Side-chain preferences in a nanobody designed against BRD15_06970

The target is the UPF0235 protein BRD15_06970 from Halobacteriales.

Target sequence: MATGDPEDALTESGNETLVKFDVTPGAAETRVPSGFNEWRNRFEARLSEPAQDGRANAELTDELSELFGTSVRLAQGRSSSKKTVAVSASFESVLDGLVNALDSN

Starting nanobody, numbered sequentially along the chain: EVQLVESGGGLVQAGGSLRLSCAASGFKFRYYNIGWYRQAPGKQRVVVASITRRGRIDYANSVKGRFTISRDNAKNTVYLQMNSLKPEDTAVYYCARPGLSPDSGTISWGQGTQVTVSS

Modelled complex:
């Protein structure tokens, strides 16, 4: 079974870059991203907000919008720990931003 | 398949130098932090030096000023230059790649290379 690398979580889609995430709501502190899962090819996020009423979803998109300085929307996974977000930025700038943020954790 | 292959170990007199190499394959080397660890006979494996994907370096206090870690992303290789070697540096030296996740990541190890420092 081959492991993946960070770019394997990303897909170009028009003027957006889709990013696959695996999220943990209700964590002691927020970290976005908190890691990259080589097996599932997903970035990870720890979110302090609970899953209920879309609160963790809002926290995820808010944190990523701040990281990238652009709009971020939830594309898939409203009710799942496995989510896909759409970032209004190029593949390269999204990849670099996510990988660089891993160092801050 | 993630592979890390250490080389450059051997027998050296105290005060001497060795340069260890760690050749990496099976992953995009530039995204990962790499460390050197050592395990002396009867002891636990401990970190010696580490270098992050962006080049930040940390050393164990026992080797500061004597050892230098470096990486060459073009060659997928990490080096450990070991100067002013002491008998207490005798150990099997391992190259290691931590995962990118504190939750899901696992550390990948090389097979090790023996360093023996004689007095």
């Amino acid at each position: 079974m081959a492991t993946g690398d960070p770019e394997d979580a990303l897909t170009e889609s028009g003027n957006e870059t889709l990013v696959k995430f695996d999220v943990t709501p209700g964590a002691a502190e927020t970290r976005v991203p908190s890691g990259f899962n080589e097996w599932r090819n997903r970035f990870e996020a720890r979110l302090s907000e609970p899953a209920q009423d879309g609160r963790a979803n809002a926290e995820l998109t808010d944190e990523l919008s701040e990281l990238f300085g652009t709009s971020v929307r939830l594309a898939q996974g409203r009710s799942s720990s496995k989510k896909t977000v759409a970032v209004s930025a190029s593949f390269e700038s999204v990849l670099d931003g996510l990988v660089n943020a891993l160092d801050s954790n | 398949e993630v592979q890390l292959v250490e080389s450059g170990g051997g027998l050296v007199q105290a005060g001497g130098s060795l340069r260890l190499s760690c050749a990496a394959s099976g992953f995009k080397f530039r995204y990962y932090n790499i460390g050197w660890y050592r395990q002396a006979p009867g002891k636990q494996r401990v970190v010696v030096a580490s270098i992050t994907r962006r080049g930040r370096i940390d050393y164990a206090n026992s080797v500061k000023g004597r050892f230098t870690i470096s990486r060459d992303n073009a060659k997928n290789t990490v080096y450990l230059q070991m100067n002013s070697l002491k008998p207490e540096d005798t150990a099997v030296y391992y190259c290691a790649r931590p995962g990118l996740s504190p939750d899901s990541g696992t550390i990948s190890w090389g097979q090790g290379t023996q360093v023996t420092v004689s007095s």

All structures, and all judgments of whether a mutation strengthens, weakens or preserves binding, are computed rather than measured.

The first candidate puts isoleucine, tyrosine and tryptophan in place of Leu100, Ser101 and Ser104 in CDR3. The leucine rests against target Pro6 and Phe36, and both serines hydrogen-bond to target Glu44. We would expect much weaker binding than the parent sequence's. No reliable complex emerges, perhaps because the aromatic rings are too bulky for the serine sites.

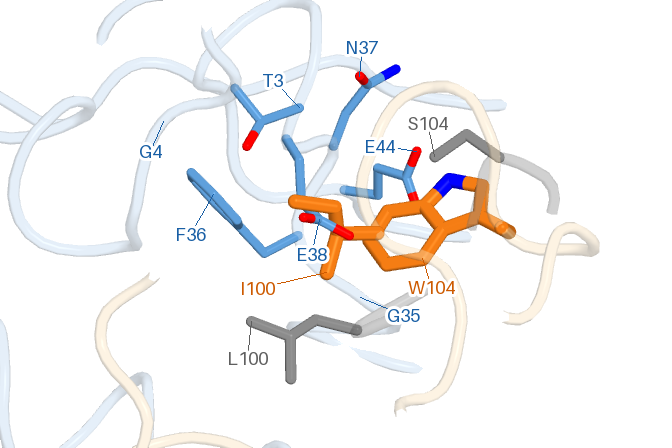
Isoleucine and tryptophan in place of Leu100 and Ser104, overlaid on the parent pose near target Phe36 and Glu44, with old side chains gray, new ones orange and target residues blue. These views use one predicted model apiece and draw its polar contacts as dashes; some don't hold up in repeat predictions, and the text doesn't count them.

Serine in place of Gly99 alters a CDR3 residue that grazes target Glu38. On this prediction, binding would be essentially no different. The serine finds no lasting partner, and binder Arg53 stops packing against target Asp103.

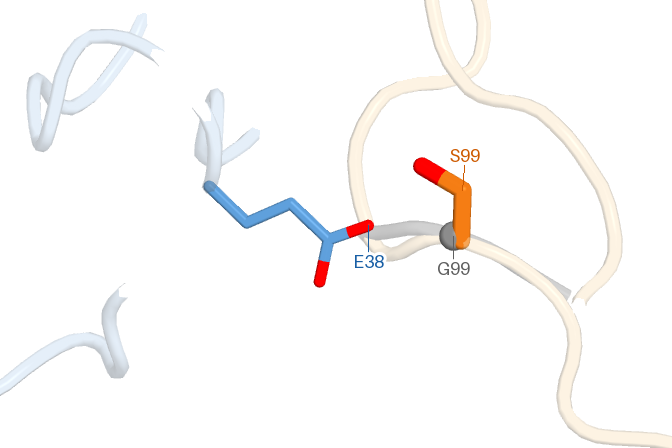
Serine in place of Gly99, beside target Glu38.

Aspartate in place of CDR1 Tyr31 accompanies asparagine and phenylalanine in place of Leu100 and Ser101. The tyrosine lies against target Asp5, Pro6, Glu7 and Val99, hydrogen-bonding to Glu7. These mutations are predicted to weaken binding greatly. The nanobody cannot be placed with confidence; an added carboxylate near acidic target residues may contribute.

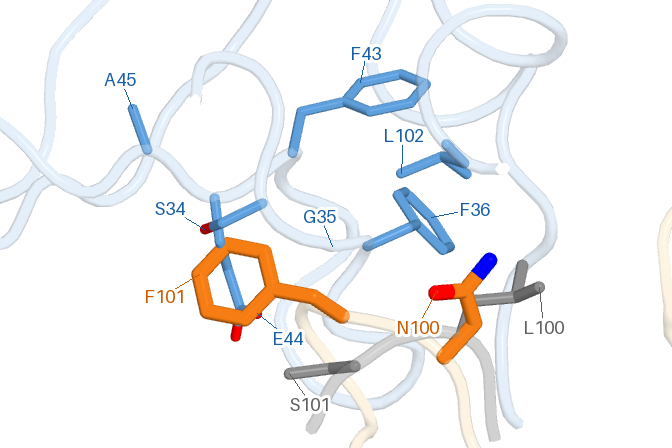
Asparagine and phenylalanine in place of Leu100 and Ser101, overlaid on the parent pose near target Phe36 and Glu44.

Threonine in place of binder Asp103 changes a CDR3 residue that pairs with target Arg46 but sits near the like-charged Glu44. The computed effect on binding is detrimental. Threonine only brushes Glu44, suggesting that the salt bridge outweighs the repulsion.

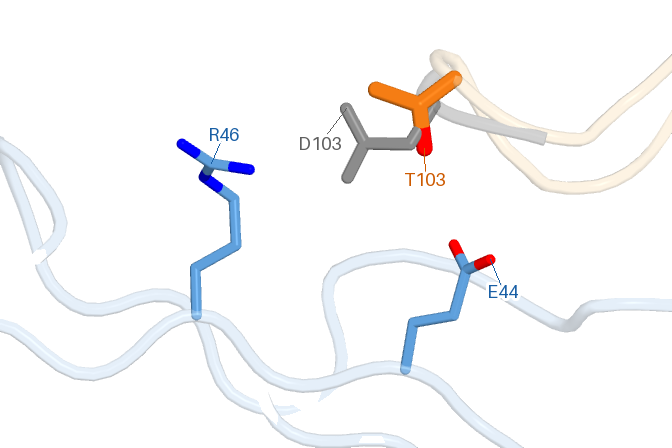
Threonine in place of binder Asp103, near target Glu44 and Arg46.

Methionine, glutamine and leucine next stand in place of Tyr31, Arg54 and Ser101. Arg54, in CDR2, touches the target's helical Asn100 and Asp103. Predicted binding is sharply down. No dependable structure results, though all three original residues make hydrogen bonds whose loss could matter.

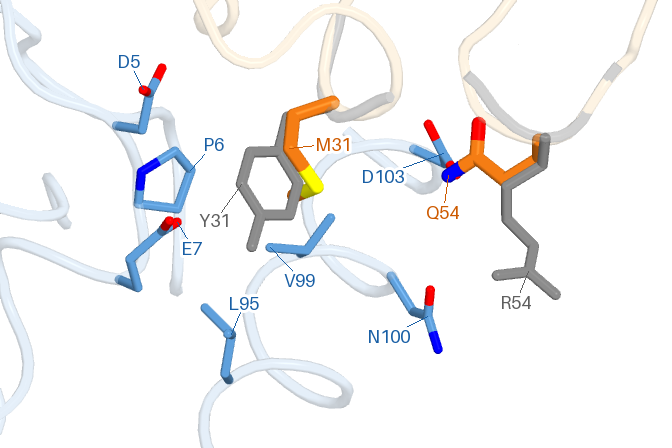
Methionine and glutamine in place of Tyr31 and Arg54, overlaid on the parent pose near target Glu7, Val99 and Asp103.

Another candidate has glutamate, asparagine and alanine in place of Gly26, Tyr31 and Gly99. The glycines, in CDR1 and CDR3, lightly touch target Thr3 and Glu38, respectively. We would expect binding far weaker than the parent sequence's. The binding mode is uncertain, and losing the tyrosine ring is one plausible cause.

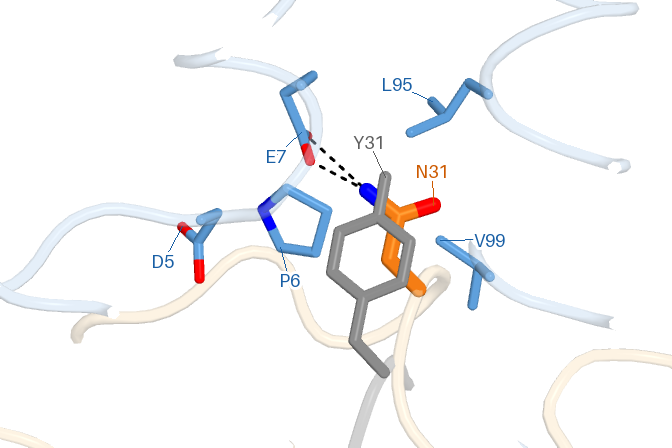
Asparagine in place of Tyr31, near target Pro6, Glu7 and Val99.

Tryptophan and tyrosine in place of Tyr31 and Leu100 come with serine in place of CDR3 Arg97, which forms a salt bridge with target Glu38. On this prediction, binding would be much weaker. Without a trustworthy complex, crowding by larger rings cannot be separated from loss of the charge.

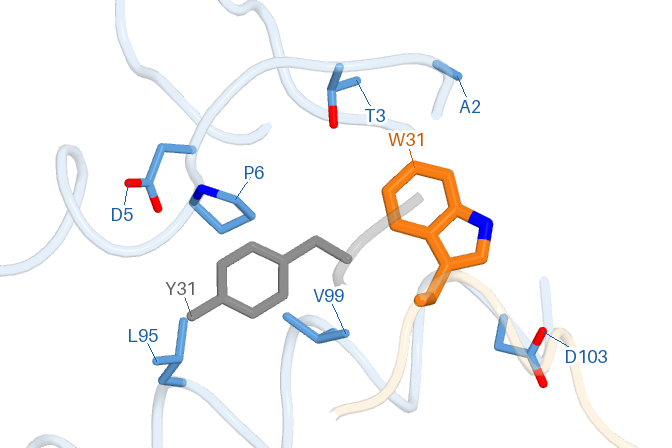
Tryptophan in place of Tyr31, near target Pro6, Leu95 and Val99.

Serines in place of Arg56 and Gly99 are combined with isoleucine in place of Thr106. Neither Arg56 in CDR2 nor Thr106 in CDR3 steadily engages the target, while Gly99 skims Glu38. The combination is predicted to strengthen binding and becomes the parent sequence. Ser99 and the Leu100 backbone now hydrogen-bond to target Glu38, Ser101 pairs backbones with target Phe36, and Arg97 trades its salt bridge for a hydrogen bond to target Thr3. Binder Tyr31 and Tyr32 lose contacts with target Asp5. CDR3 appears to settle differently, and since Ser99 alone is neutral, at least one companion mutation probably contributes.

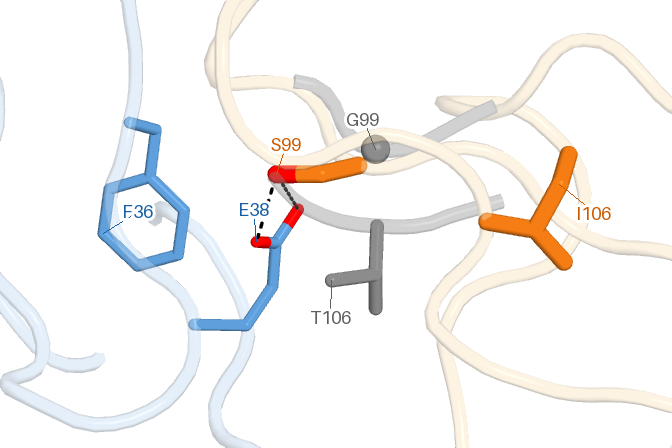
Serine and isoleucine in place of Gly99 and Thr106, with target Phe36 and Glu38.

Glycine in place of Arg54 removes a side chain now salt-bridged to target Asp103. The modelled effect on binding is neutral, and the parent stands. Glycine makes no stable contact, but neighboring Arg53, which pairs with the same aspartate, may suffice.

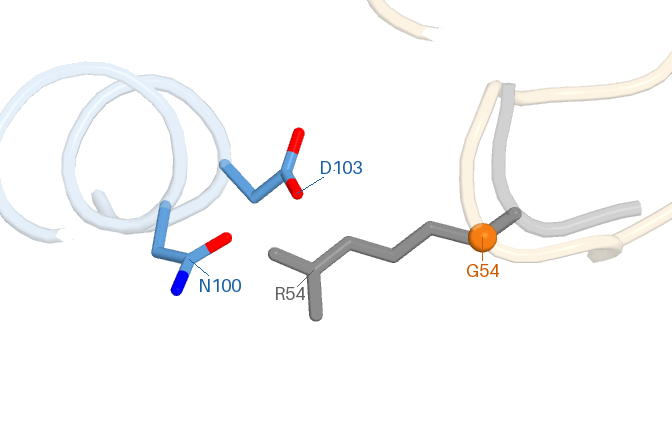
Glycine in place of Arg54, near target Asn100 and Asp103.

Asparagine, aspartate and valine in place of Tyr31, Ser99 and Leu100 alter residues touching target Glu7, Glu38 and Phe36, respectively. Predicted binding is steeply down. No convincing pose is found; aspartate may repel Glu38 while the other two mutations reduce packing.

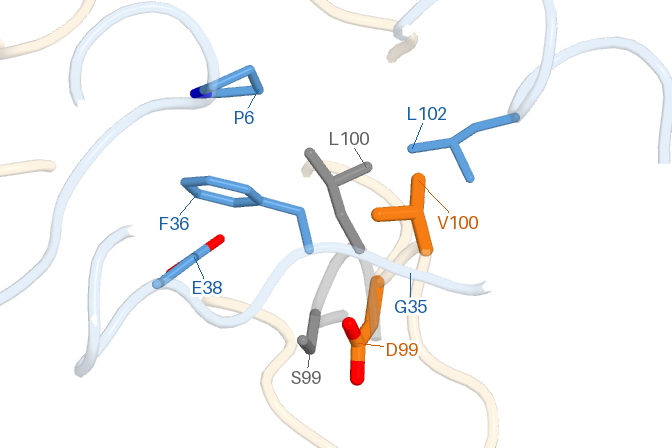
Aspartate and valine in place of Ser99 and Leu100, near target Phe36, Glu38 and Leu102.

The next candidate carries methionine, phenylalanine and tyrosine in place of Arg53, Pro102 and Ile107. Arg53, in CDR2, bonds to target Asp103 and the Val99 backbone. In CDR3, Pro102 grazes target Ser34 and Gly35, and Ile107 leans on target Glu38. We would expect weaker binding than the parent sequence's. Yet Met53 packs against target Val99 and Asp103, Phe102 against Ser34 and Arg46, and Tyr107 against Thr3, Glu38 and Trp39. These gains may not repay lost contacts, including those of binder Tyr32 with Glu38 and binder Arg97 with Thr3.

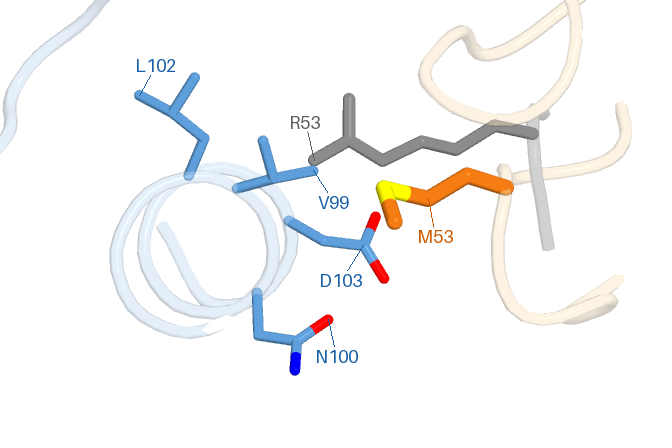
Methionine in place of Arg53, near target Val99 and Asp103.

Asparagine in place of CDR1 Phe27, which just reaches target Asp5, joins valine and histidine in place of Arg53 and Leu100. On this prediction, binding would be about the same, so the parent is retained. Asn27 has no steady partner, Val53 meets target Val99, and His100 keeps the leucine's backbone bonds and its packing against target Phe36 and Leu102. Binder Thr52 picks up target Asp103, possibly compensating for the arginine.

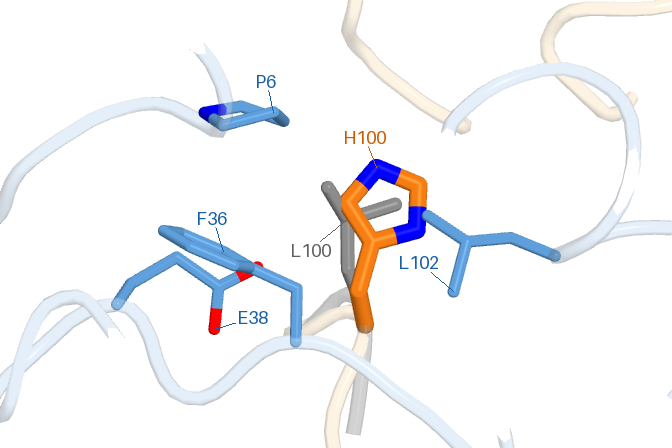
Histidine in place of Leu100, near target Pro6, Phe36 and Leu102.

Isoleucine in place of Phe29 changes a CDR1 residue with no persistent target contact. It is predicted to strengthen binding and is carried forward. Ile29 also stays off the target, while packing against target Asp5 passes from binder Lys28 to Tyr31. A shift in the loop is possible, but the contacts do not clearly explain the gain.

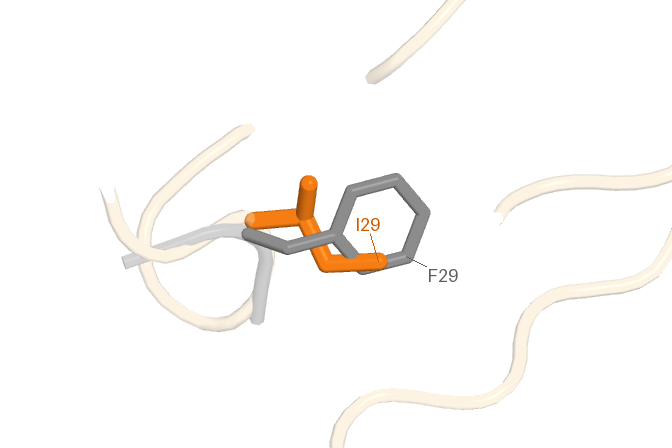
Isoleucine in place of Phe29, with no target residue close enough to draw.

Serine in place of Arg97, this time alone, replaces the side chain bonded to target Thr3. The computed effect on binding is severely detrimental. No reliable pose remains, suggesting that the arginine's reach or charge is needed beside this acidic surface.

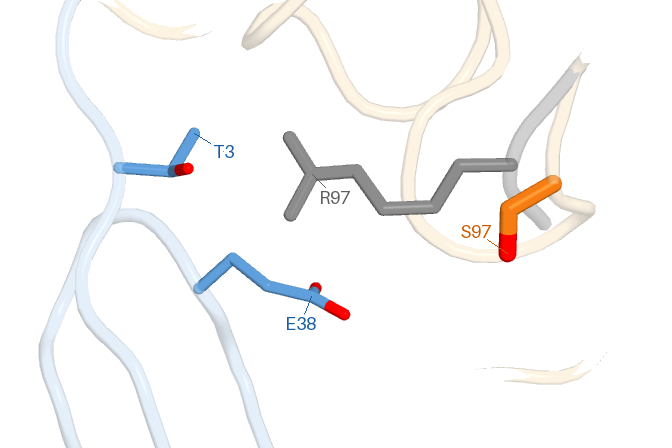
Serine in place of Arg97, overlaid on the parent pose near target Thr3 and Glu38.

Phenylalanine, glycine and arginine go in place of Tyr32, Arg97 and Ser99. Both CDR1 Tyr32 and Ser99 hydrogen-bond to target Glu38. Predicted binding is far down. Phe32 still lies against Glu38, and Arg99 forms a salt bridge with it, but Gly97 has no steady contact and binder Ile107 loses its packing. A new arginine nearby apparently cannot make up for these losses.

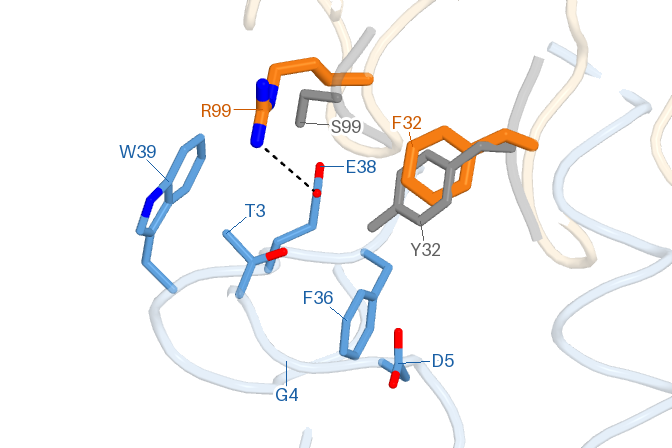
Phenylalanine and arginine in place of Tyr32 and Ser99, near target Glu38 and Trp39.

Methionine, threonine and valine in place of Ile34, Ile57 and Pro98 alter one residue in each CDR, none regularly touching the target. We would expect stronger binding than the parent sequence's, and all three are kept. They too make no steady contact, but framework Val2 now pairs backbones with target Met1, and Tyr32 moves its hydrogen bond from target Glu38 to the Gly4 backbone. The benefit seems indirect and cannot be assigned to one mutation.

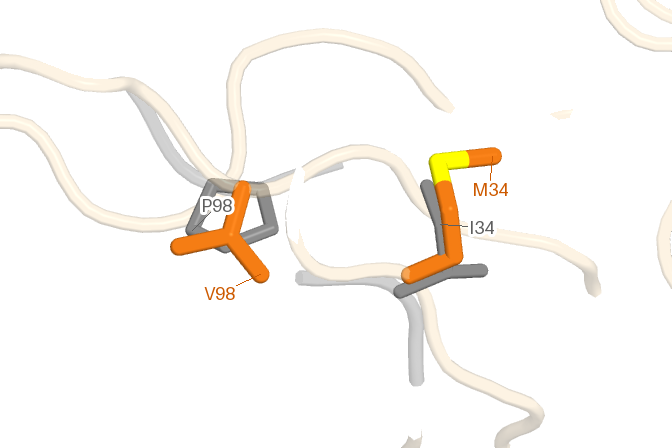
Methionine and valine in place of Ile34 and Pro98, with no target residue close enough to draw.

Threonine in place of Leu100 changes the side chain nestled among target Pro6, Phe36 and Leu102. On this prediction, binding would be much weaker. Threonine hydrogen-bonds to target Glu38 and the Phe36 backbone, but the packing disappears, as does binder Ser101's backbone bond. A short, polar, β-branched side chain probably cannot cover this hydrophobic patch.

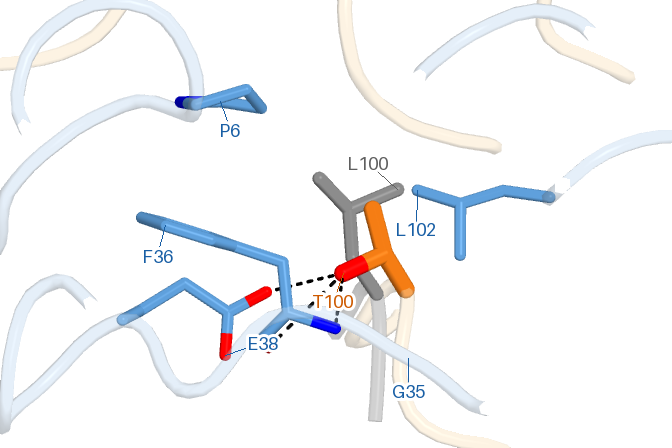
Threonine in place of Leu100, near target Pro6, Phe36 and Leu102.

The best design, predicted to bind far more strongly than the start, carries Ile29, Met34, Ser56, Thr57, Val98, Ser99 and Ile106: EVQLVESGGGLVQAGGSLRLSCAASGFKIRYYNMGWYRQAPGKQRVVVASITRRGSTDYANSVKGRFTISRDNAKNTVYLQMNSLKPEDTAVYYCARVSLSPDSGIISWGQGTQVTVSS

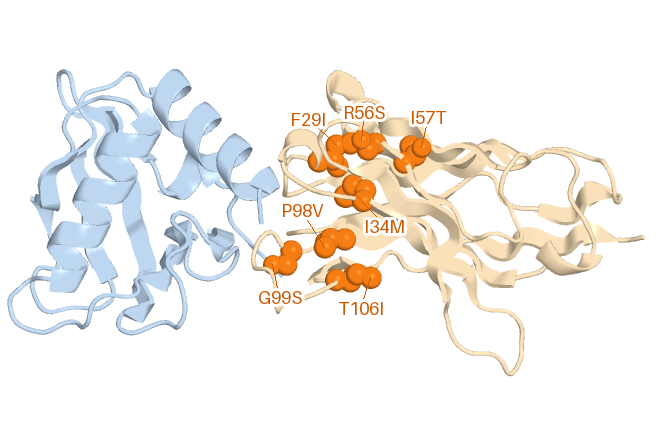
The final complex, with the target pale blue, the binder pale orange and side chains differing from the start as orange spheres.

The predictions favor a binder with arginine at 97 and a side chain at 100 that covers target Phe36 and Leu102, either leucine or, in one combination, histidine. They also favor aspartate over threonine at binder position 103. Tyrosines at 31 and 32 and serines at 99 and 101 suit the target's N-terminal segment, Glu38 and Glu44, although that preference rests on combined mutations. The CDR2 arginines facing target Asp103 appear individually replaceable. Short side chains at 97, threonine at 100 and, less certainly, bulky residues at 101 are best avoided. The predicted gains come mostly from mutations outside the contact surface, with the central side chains preserved.